# Side-chain recognition at the surface of a VapC family toxin

The target is a type II toxin-antitoxin system VapC family toxin from an unclassified Moorena.

Target sequence: MRSAIVIAPQNLIELWNVCTRPSKNNGLGFTLSQTKAEIDRLKRLFVFIPDTHKIYSEWEKLVTIYEVKGVKVHDARLVAFMKVHDLSHILSFNIRDFRRFGDEVIPVHPKDIFDTTE

Starting minibinder: MSELERGLEELAERSGDDAARFLLALLRRARTPEERERRERFARALAEIVRVAGSNAVVIFRGPPEEFLRE

Computed backbone of the complex, before any changes:
């Protein structure tokens, strides 16, 4: 089985937001053309999997089961995407944000991938 | 100094973000050329995502991440 990096529509939508937001508002201040180029580059590097209509119902189950509130509902949507597409591993620098979802996903910090004394 | 490492240095200085600093340290702590190459592959894959999202970067893997590094 070959491992690959998957990119969800949610990831690209968030990228577009950050890319086009002015620098003074913690964005990158890119033009639309520059932003599109970044989107296209990521799609060439990674496996893009589109949304399906099943994601909403899965999201609703997750936020109900895990009592998800506020902005964290967006993390739950990404977990729903993973569940629908049978994707298990999510790499994050903030793995506690995903531990709340129990066995639904396997959160991994980048340091845990490397077997070193670092 | 590689172009990847230079890019990560610029990102770490500009953003002050812990993710870029982590990737930079990961490259610099490699003790063999083989280890360095594996770490460069990982850092290169994540660099664009970290540039956009910093420590909020989230990466989904089809399969275990350690298998990705083997390729």
């Amino acid at each position: 089985m070959r491992s690959a990096i998957v990119i969800a529509p949610q990831n690209l939508i968030e990228l577009w937001n950050v890319c086009t937001r002015p620098s003074k508002n913690n964005g990158l201040g890119f033009t639309l053309s520059q932003t599109k180029a970044e989107i296209d580059r990521l799609k060439r590097l990674f496996v893009f999997i589109p949304d399906t209509h099943k994601i909403y119902s899965e999201w609703e189950k997750l936020v109900t089961i895990y009592e998800v509130k506020g902005v964290k509902v967006h993390d739950a949507r990404l977990v729903a995407f993973m569940k629908v597409h049978d994707l298990s591993h999510i790499l994050s620098f903030n793995i506690r944000d995903f531990r709340r979802f129990g066995d639904e996903v396997i959160p991994v910090h980048p340091k845990d991938i490397f077997d070193t004394t670092e | 100094m590689s172009e990847l490492e230079r890019g990560l240095e610029e990102l770490a200085e500009r953003s002050g973000d812990d993710a870029a600093r982590f990737l930079l340290a990961l490259l610099r702590r490699a003790r063999t050329p083989e280890e360095r190459e594996r770490r460069e592959r990982f850092a290169r894959a994540l660099a664009e995502i970290v540039r956009v999202a910093g420590s909020n970067a989230v990466v989904i893997f089809r399969g275990p991440p350690e298998e990705f590094l083997r390729e």

All structures and effects here are computed, with each verdict resting on a predicted interface rather than an experiment.

## The binder's strand and neighbouring helices

The first candidate carries A45I, F61D and E67Q. Binder F61 packs against target I5 and L91 and pairs its backbone with H89, while A45 and E67 only graze the target. The predicted effect is strongly negative, and no reliable pose emerges. A carboxylate between hydrophobic side chains is a plausible cause, though the edits are not separated.

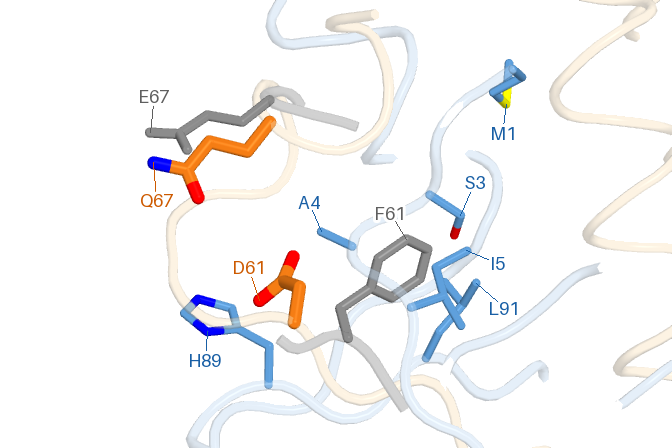
F61D and E67Q near target I5, H89 and L91, with old side chains gray, new ones orange and target residues blue. Here and below, any dashes link polar atoms that lie close in one sampled model; the text counts only contacts that most of the models share.

Next come V58F, at a valine resting on target L78, I90 and F98, and P65L, at a proline against target H89 and I113. The modelled interface deteriorates sharply. The new phenylalanine reaches target N11 but leaves F98, and the leucine loses H89. The ring may be too bulky for the valine's niche.

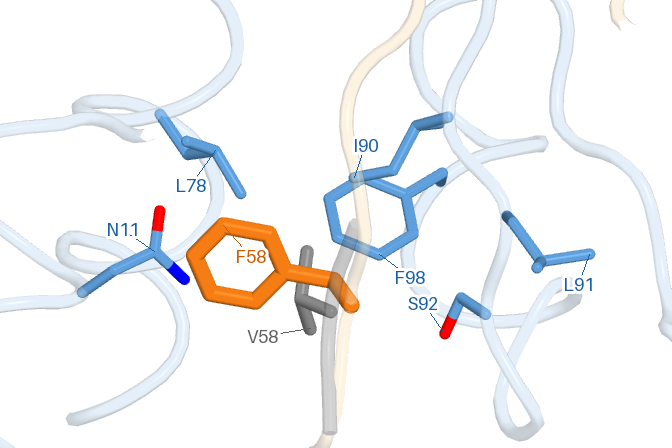
V58F among target N11, L78, I90 and F98.

F42K, V52E and R62N follow. Binder F42 covers target L91, P110, I113 and F114; V52 meets target L15 and V18; R62 lies on target L87 and makes backbone hydrogen bonds to S3 and A4. A large loss is predicted, with no dependable pose. Placing charges on hydrophobic patches probably costs desolvation without repayment.

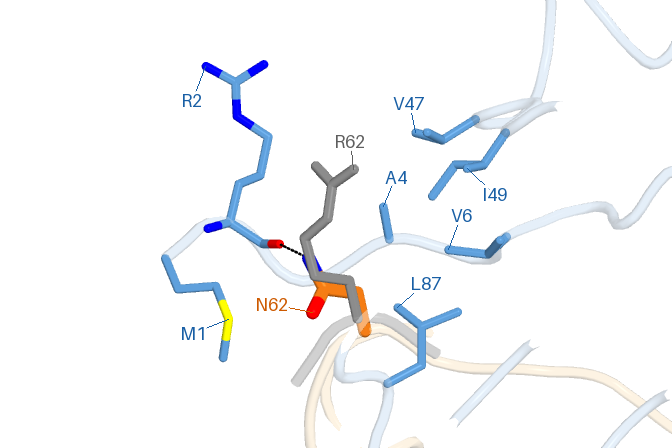
R62N near target A4, V6 and L87.

Another candidate combines R51Y, A57I and F68Q. Binder R51 touches target F30 and forms a salt bridge with E38, A57 brushes target L91 to F93, and F68 rests on target I5. The edits are predicted to weaken binding greatly, and the complex cannot be placed with confidence. Losing the ion pair or the aromatic cover could each contribute.

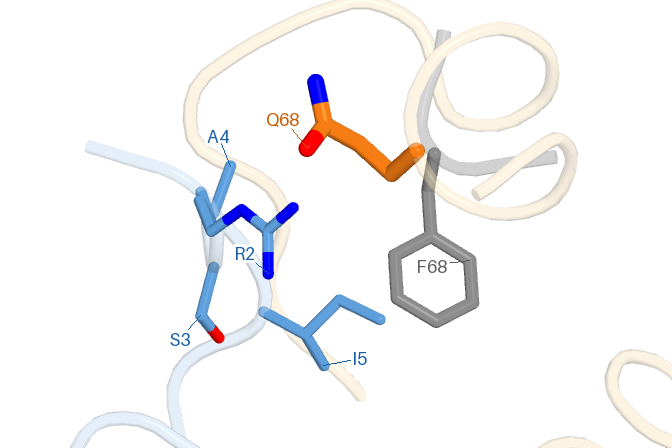
F68Q beside target S3 and I5.

L26F, V52L and I60M alter hydrophobic contacts. Binder L26 meets target F114, V52 meets target L15 and V18, and I60 pairs with target V6 while packing among L78, F81, M82 and L87. The modelled interface improves, making this the current lead. Binder F26 keeps its partner, L52 exchanges target V18 for C19, L28 and E38, and M60 additionally reaches target I7, A8 and I90. Longer side chains seem to fill spare room, although no single edit can claim the gain.

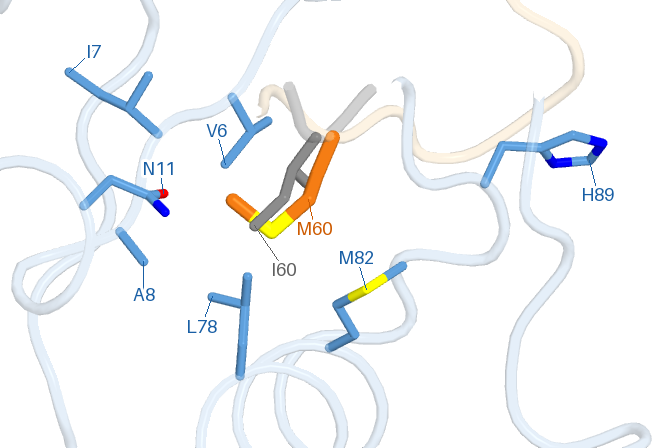
I60M among target V6, I7, A8, L78 and M82.

## The strand's flanks and the target's helical face

R6Y, R62I and P65T are tried on this lead. Binder R6 has no lasting contact, R62 lies on target L87 and hydrogen-bonds with H85 and S88, and P65 touches target H89, V108 and I113. The predicted loss is large. Position 6 stays uninvolved, I62 scarcely reaches the target, and T65 disengages. Binder F61 also loses its backbone bond to target S88, suggesting that the strand's end loosens.

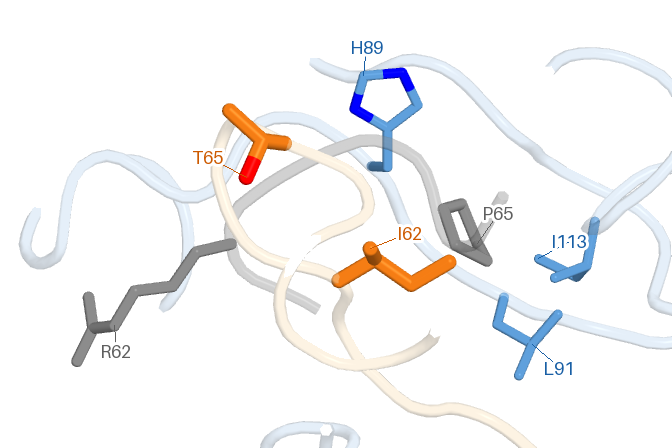
R62I and P65T near target H89, L91 and I113, with the old binder laid onto the new pose.

E48D and M60V each shorten a side chain. Binder E48 pairs with target R41, touches L45 and lies near the like-charged E38; M60 fills the pocket beside target V6. Binding is predicted to weaken greatly. The aspartate keeps the salt bridge but leaves target L45, and the valine gives up I7, A8, F81 and I90. An underfilled pocket is a likely explanation.

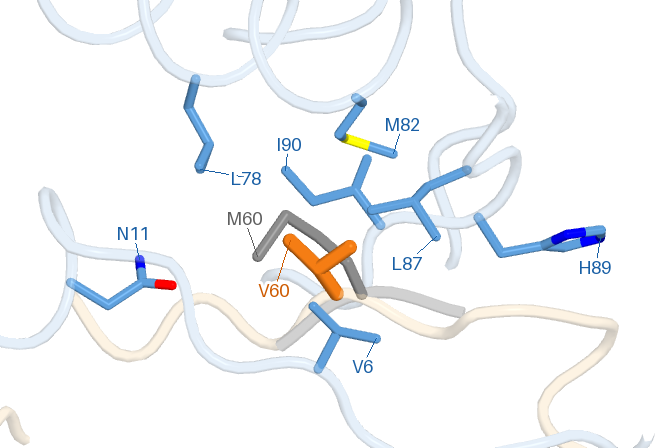
M60V facing target V6, L78, M82, L87 and I90.

In A19G, L52Q and E66Q, the original alanine touches target F93, the leucine meets target L15, C19, L28 and E38, and the glutamate is barely engaged. The predicted effect is strongly negative. Binder Q52 hydrogen-bonds to target E38 but loses C19, and G19 hardly reaches target F93. The new bond apparently cannot repay lost packing, and glycine may also destabilize its helix.

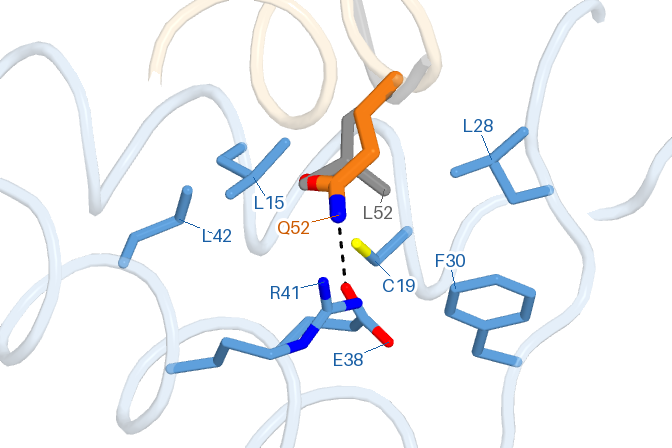
L52Q beside target L15, C19, L28 and E38.

The next candidate brings E35Y, I49K and F68W. Binder E35 has no steady partner, I49 packs against target L42 and F46, and F68 against target S3 and I5. The modelled interface deteriorates. Binder Y35 gains a hydrogen bond to target T116 and W68 keeps its neighbours, but K49 trades target F46 for I7. Its charge probably suits these oily surroundings poorly.

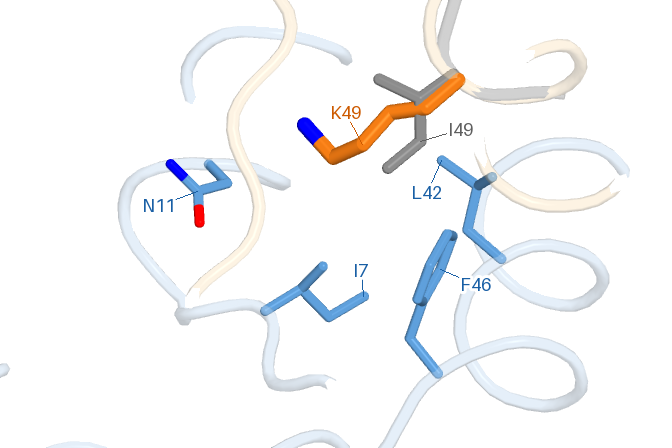
I49K near target I7, L42 and F46.

R51H, A57V and L69P come next. Binder R51 bridges to target E38, A57 skims target L91 to F93, and L69 touches target I113. A large loss is predicted, without a credible pose. Histidine is a poor substitute in a salt bridge, and proline may disrupt the binder's last helix, but the cause remains unresolved.

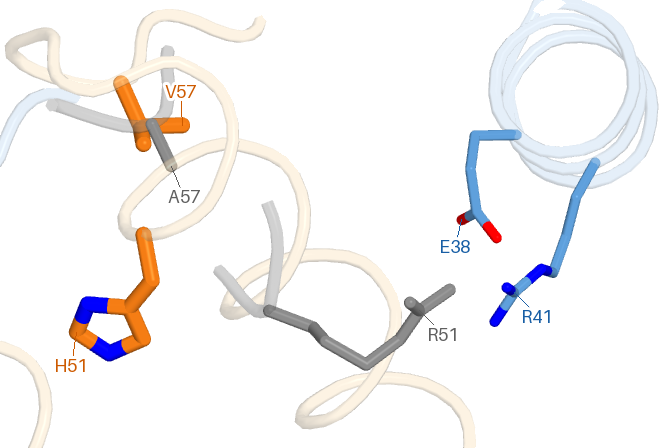
A57V and R51H, shown with target E38 and R41.

## Around target L91 and F46

A57M, V58I and E67A replace an alanine skimming target L91 to F93, a valine now packing only on target I90, and a glutamate grazing target S3. The predicted effect is positive, and this becomes the current lead. Binder M57 settles on target L91 and F93, I58 recovers target L78 and F98, and A67 stays marginal. Flexible methionine may fit position 57 better than the β-branched residues tried earlier, though those also came with other edits.

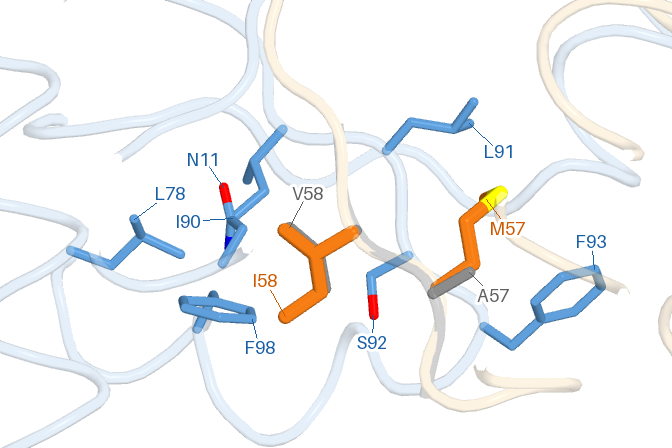
V58I and A57M against target L78, I90, L91, F93 and F98.

F42W and P64Q change a ring lying on target I5 and I113 and a proline lying on target H89. They are predicted to weaken binding. Binder W42 holds no stable contact and Q64 only grazes the surface. The larger indole may not fit where the phenyl ring sits.

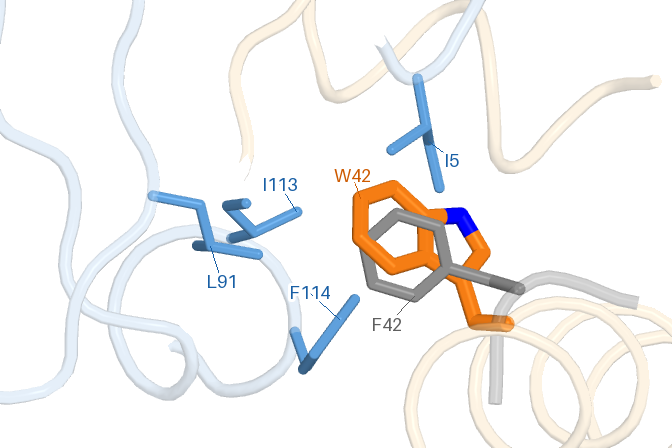
F42W near target I5, L91, I113 and F114.

I49L and R62Y follow, at the isoleucine on target L42 and F46 and the arginine along target H85, L87 and S88. Predicted binding is essentially unchanged, so the current lead stays. Leucine keeps the same partners. Tyrosine loses the bond to target H85 but retains L87 and S88 and adds A4 and D86, perhaps an even exchange.

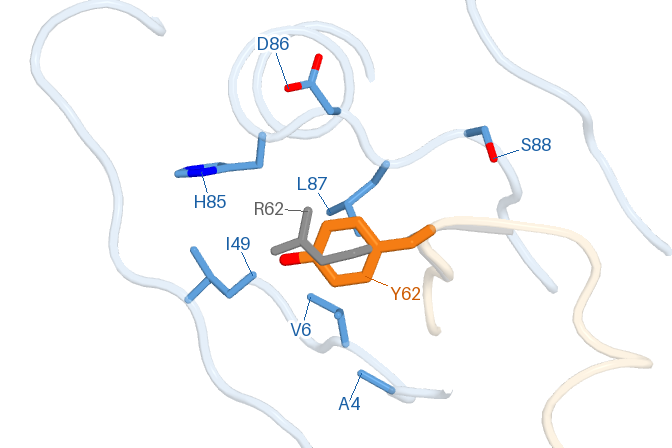
R62Y beside target A4, H85, D86, L87 and S88.

R39N, L52F and F61A are then combined. Binder R39 hydrogen-bonds to target T117, L52 meets target C19, L28 and E38, and F61 covers target I5 and L91. The modelled interface deteriorates severely. Binder N39 disengages, F52 adds target F30, and A61 keeps its backbone bonds but loses its packing. Strand pairing alone seems unable to replace the ring, though the other edits may share the cost.

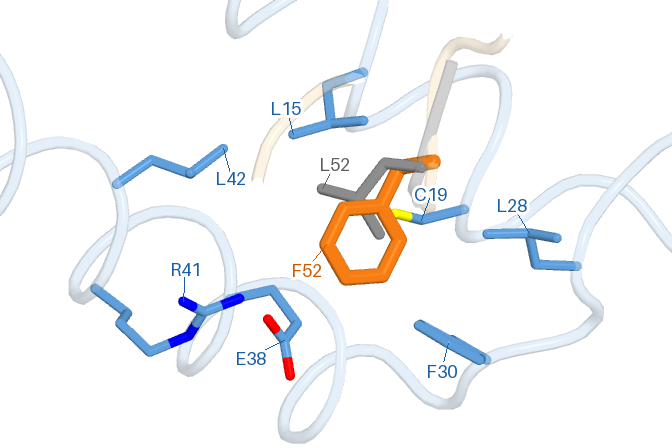
L52F among target C19, L28, F30 and E38.

A45R and E71Q replace an alanine against target F46 and a terminal glutamate barely reaching target R2 and S3. A gain is predicted, and the candidate becomes the current lead. Binder R45 still packs on target F46, while Q71 rests on target S3 and hydrogen-bonds to its backbone. That bond may help, as may a cation–π interaction between arginine and the ring, but neither is isolated.

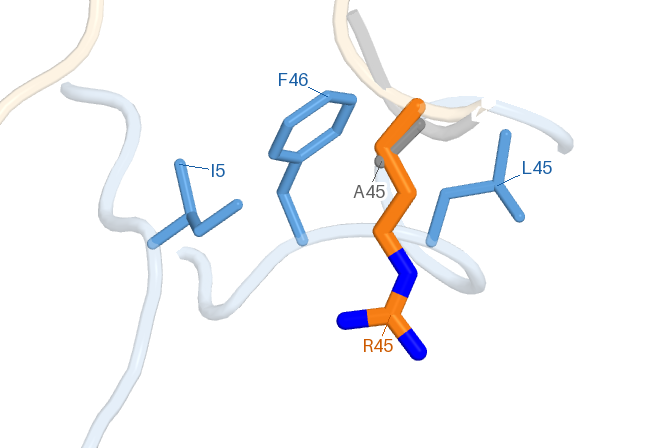
A45R beside target I5, L45 and F46.

## The target's C-terminal segment and strand edge

R29W, F42L and R62Y are tested together. Binder R29 bonds to the backbone of target K111 and pairs with D115, F42 packs on target I5, L91 and I113, and R62 lies along target H85, L87 and S88. The predicted effect is strongly negative. The pose shifts: W29 disengages, L42 moves to target L45, and Y62 contacts target R2, A4, V6 and L87. Since R62Y was tolerated alongside I49L, the other edits are the likelier causes.

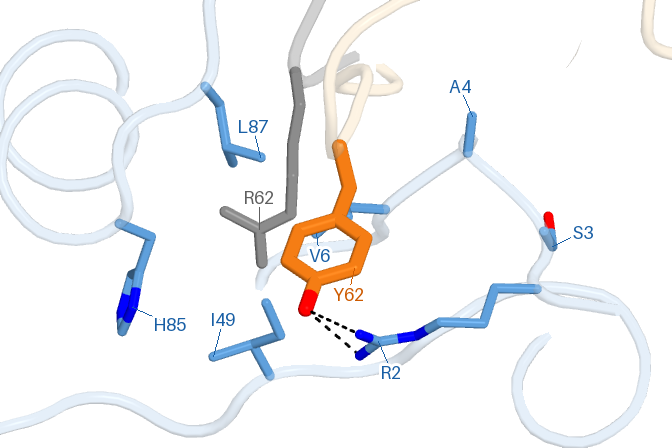
R62Y near target R2, A4, V6 and L87.

F61I, G63A and P64A alter the ring on target I5 and L91 and the following turn, where glycine hydrogen-bonds to target H89 and proline packs against it. The result is a large predicted loss. Binder I61 loses target I5 and the backbone bond to S88, while both alanines leave target H89 for S3. The turn may depend on the distinctive backbone geometry of glycine and proline.

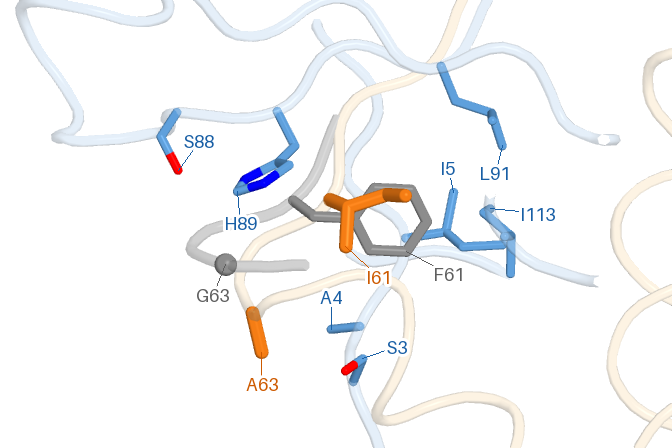
F61I and G63A near target S3, I5, S88, H89 and L91.

## What the target asks of a binder

The best design overall carries L26F, A45R, V52L, A57M, V58I, I60M, E67A and E71Q. Its modelled interface is confident and far better than the starting one.

Final sequence: MSELERGLEELAERSGDDAARFLLAFLRRARTPEERERRERFARRLAEIVRLAGSNMIVMFRGPPEAFLRQ

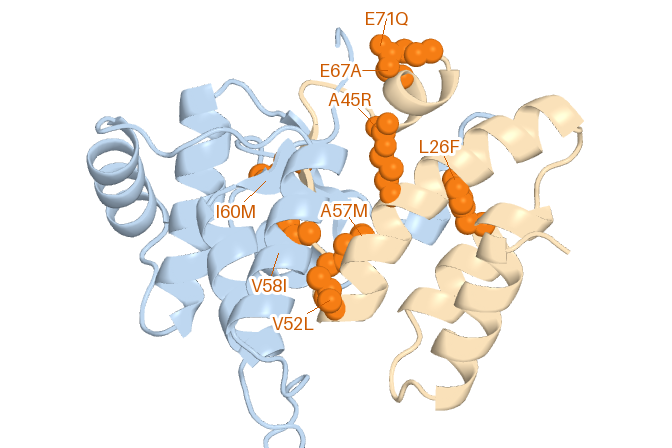
The final complex, with the target pale blue, the binder pale orange and side chains that differ from the start as orange spheres.

The predictions favor a binder strand at positions 59 to 61 that pairs with target V6, S88, H89 and L91 and is surrounded by well-fitted hydrophobic side chains. Methionine at 60 fills the pocket by target L78 and M82, isoleucine at 58 reaches target I90 and F98, and methionine at 57 covers target L91 and F93. Phenylalanines at 42 and 61 share target I5 and L91, and G63, P64 and P65 hold the turn against target H89.

On the target's helical face, the models prefer leucine at binder position 52, isoleucine or leucine at 49, and arginine at 45 over target F46. The favored design also keeps salt bridges from binder R29, E48 and R51 to target D115, R41 and E38, respectively.

Because edits came in groups, these preferences are inferences. The predictions argue against putting charges on hydrophobic patches, shrinking positions 60 or 61, resizing the ring at 42, placing an aromatic residue at 58, or trading close packing for an extra hydrogen bond.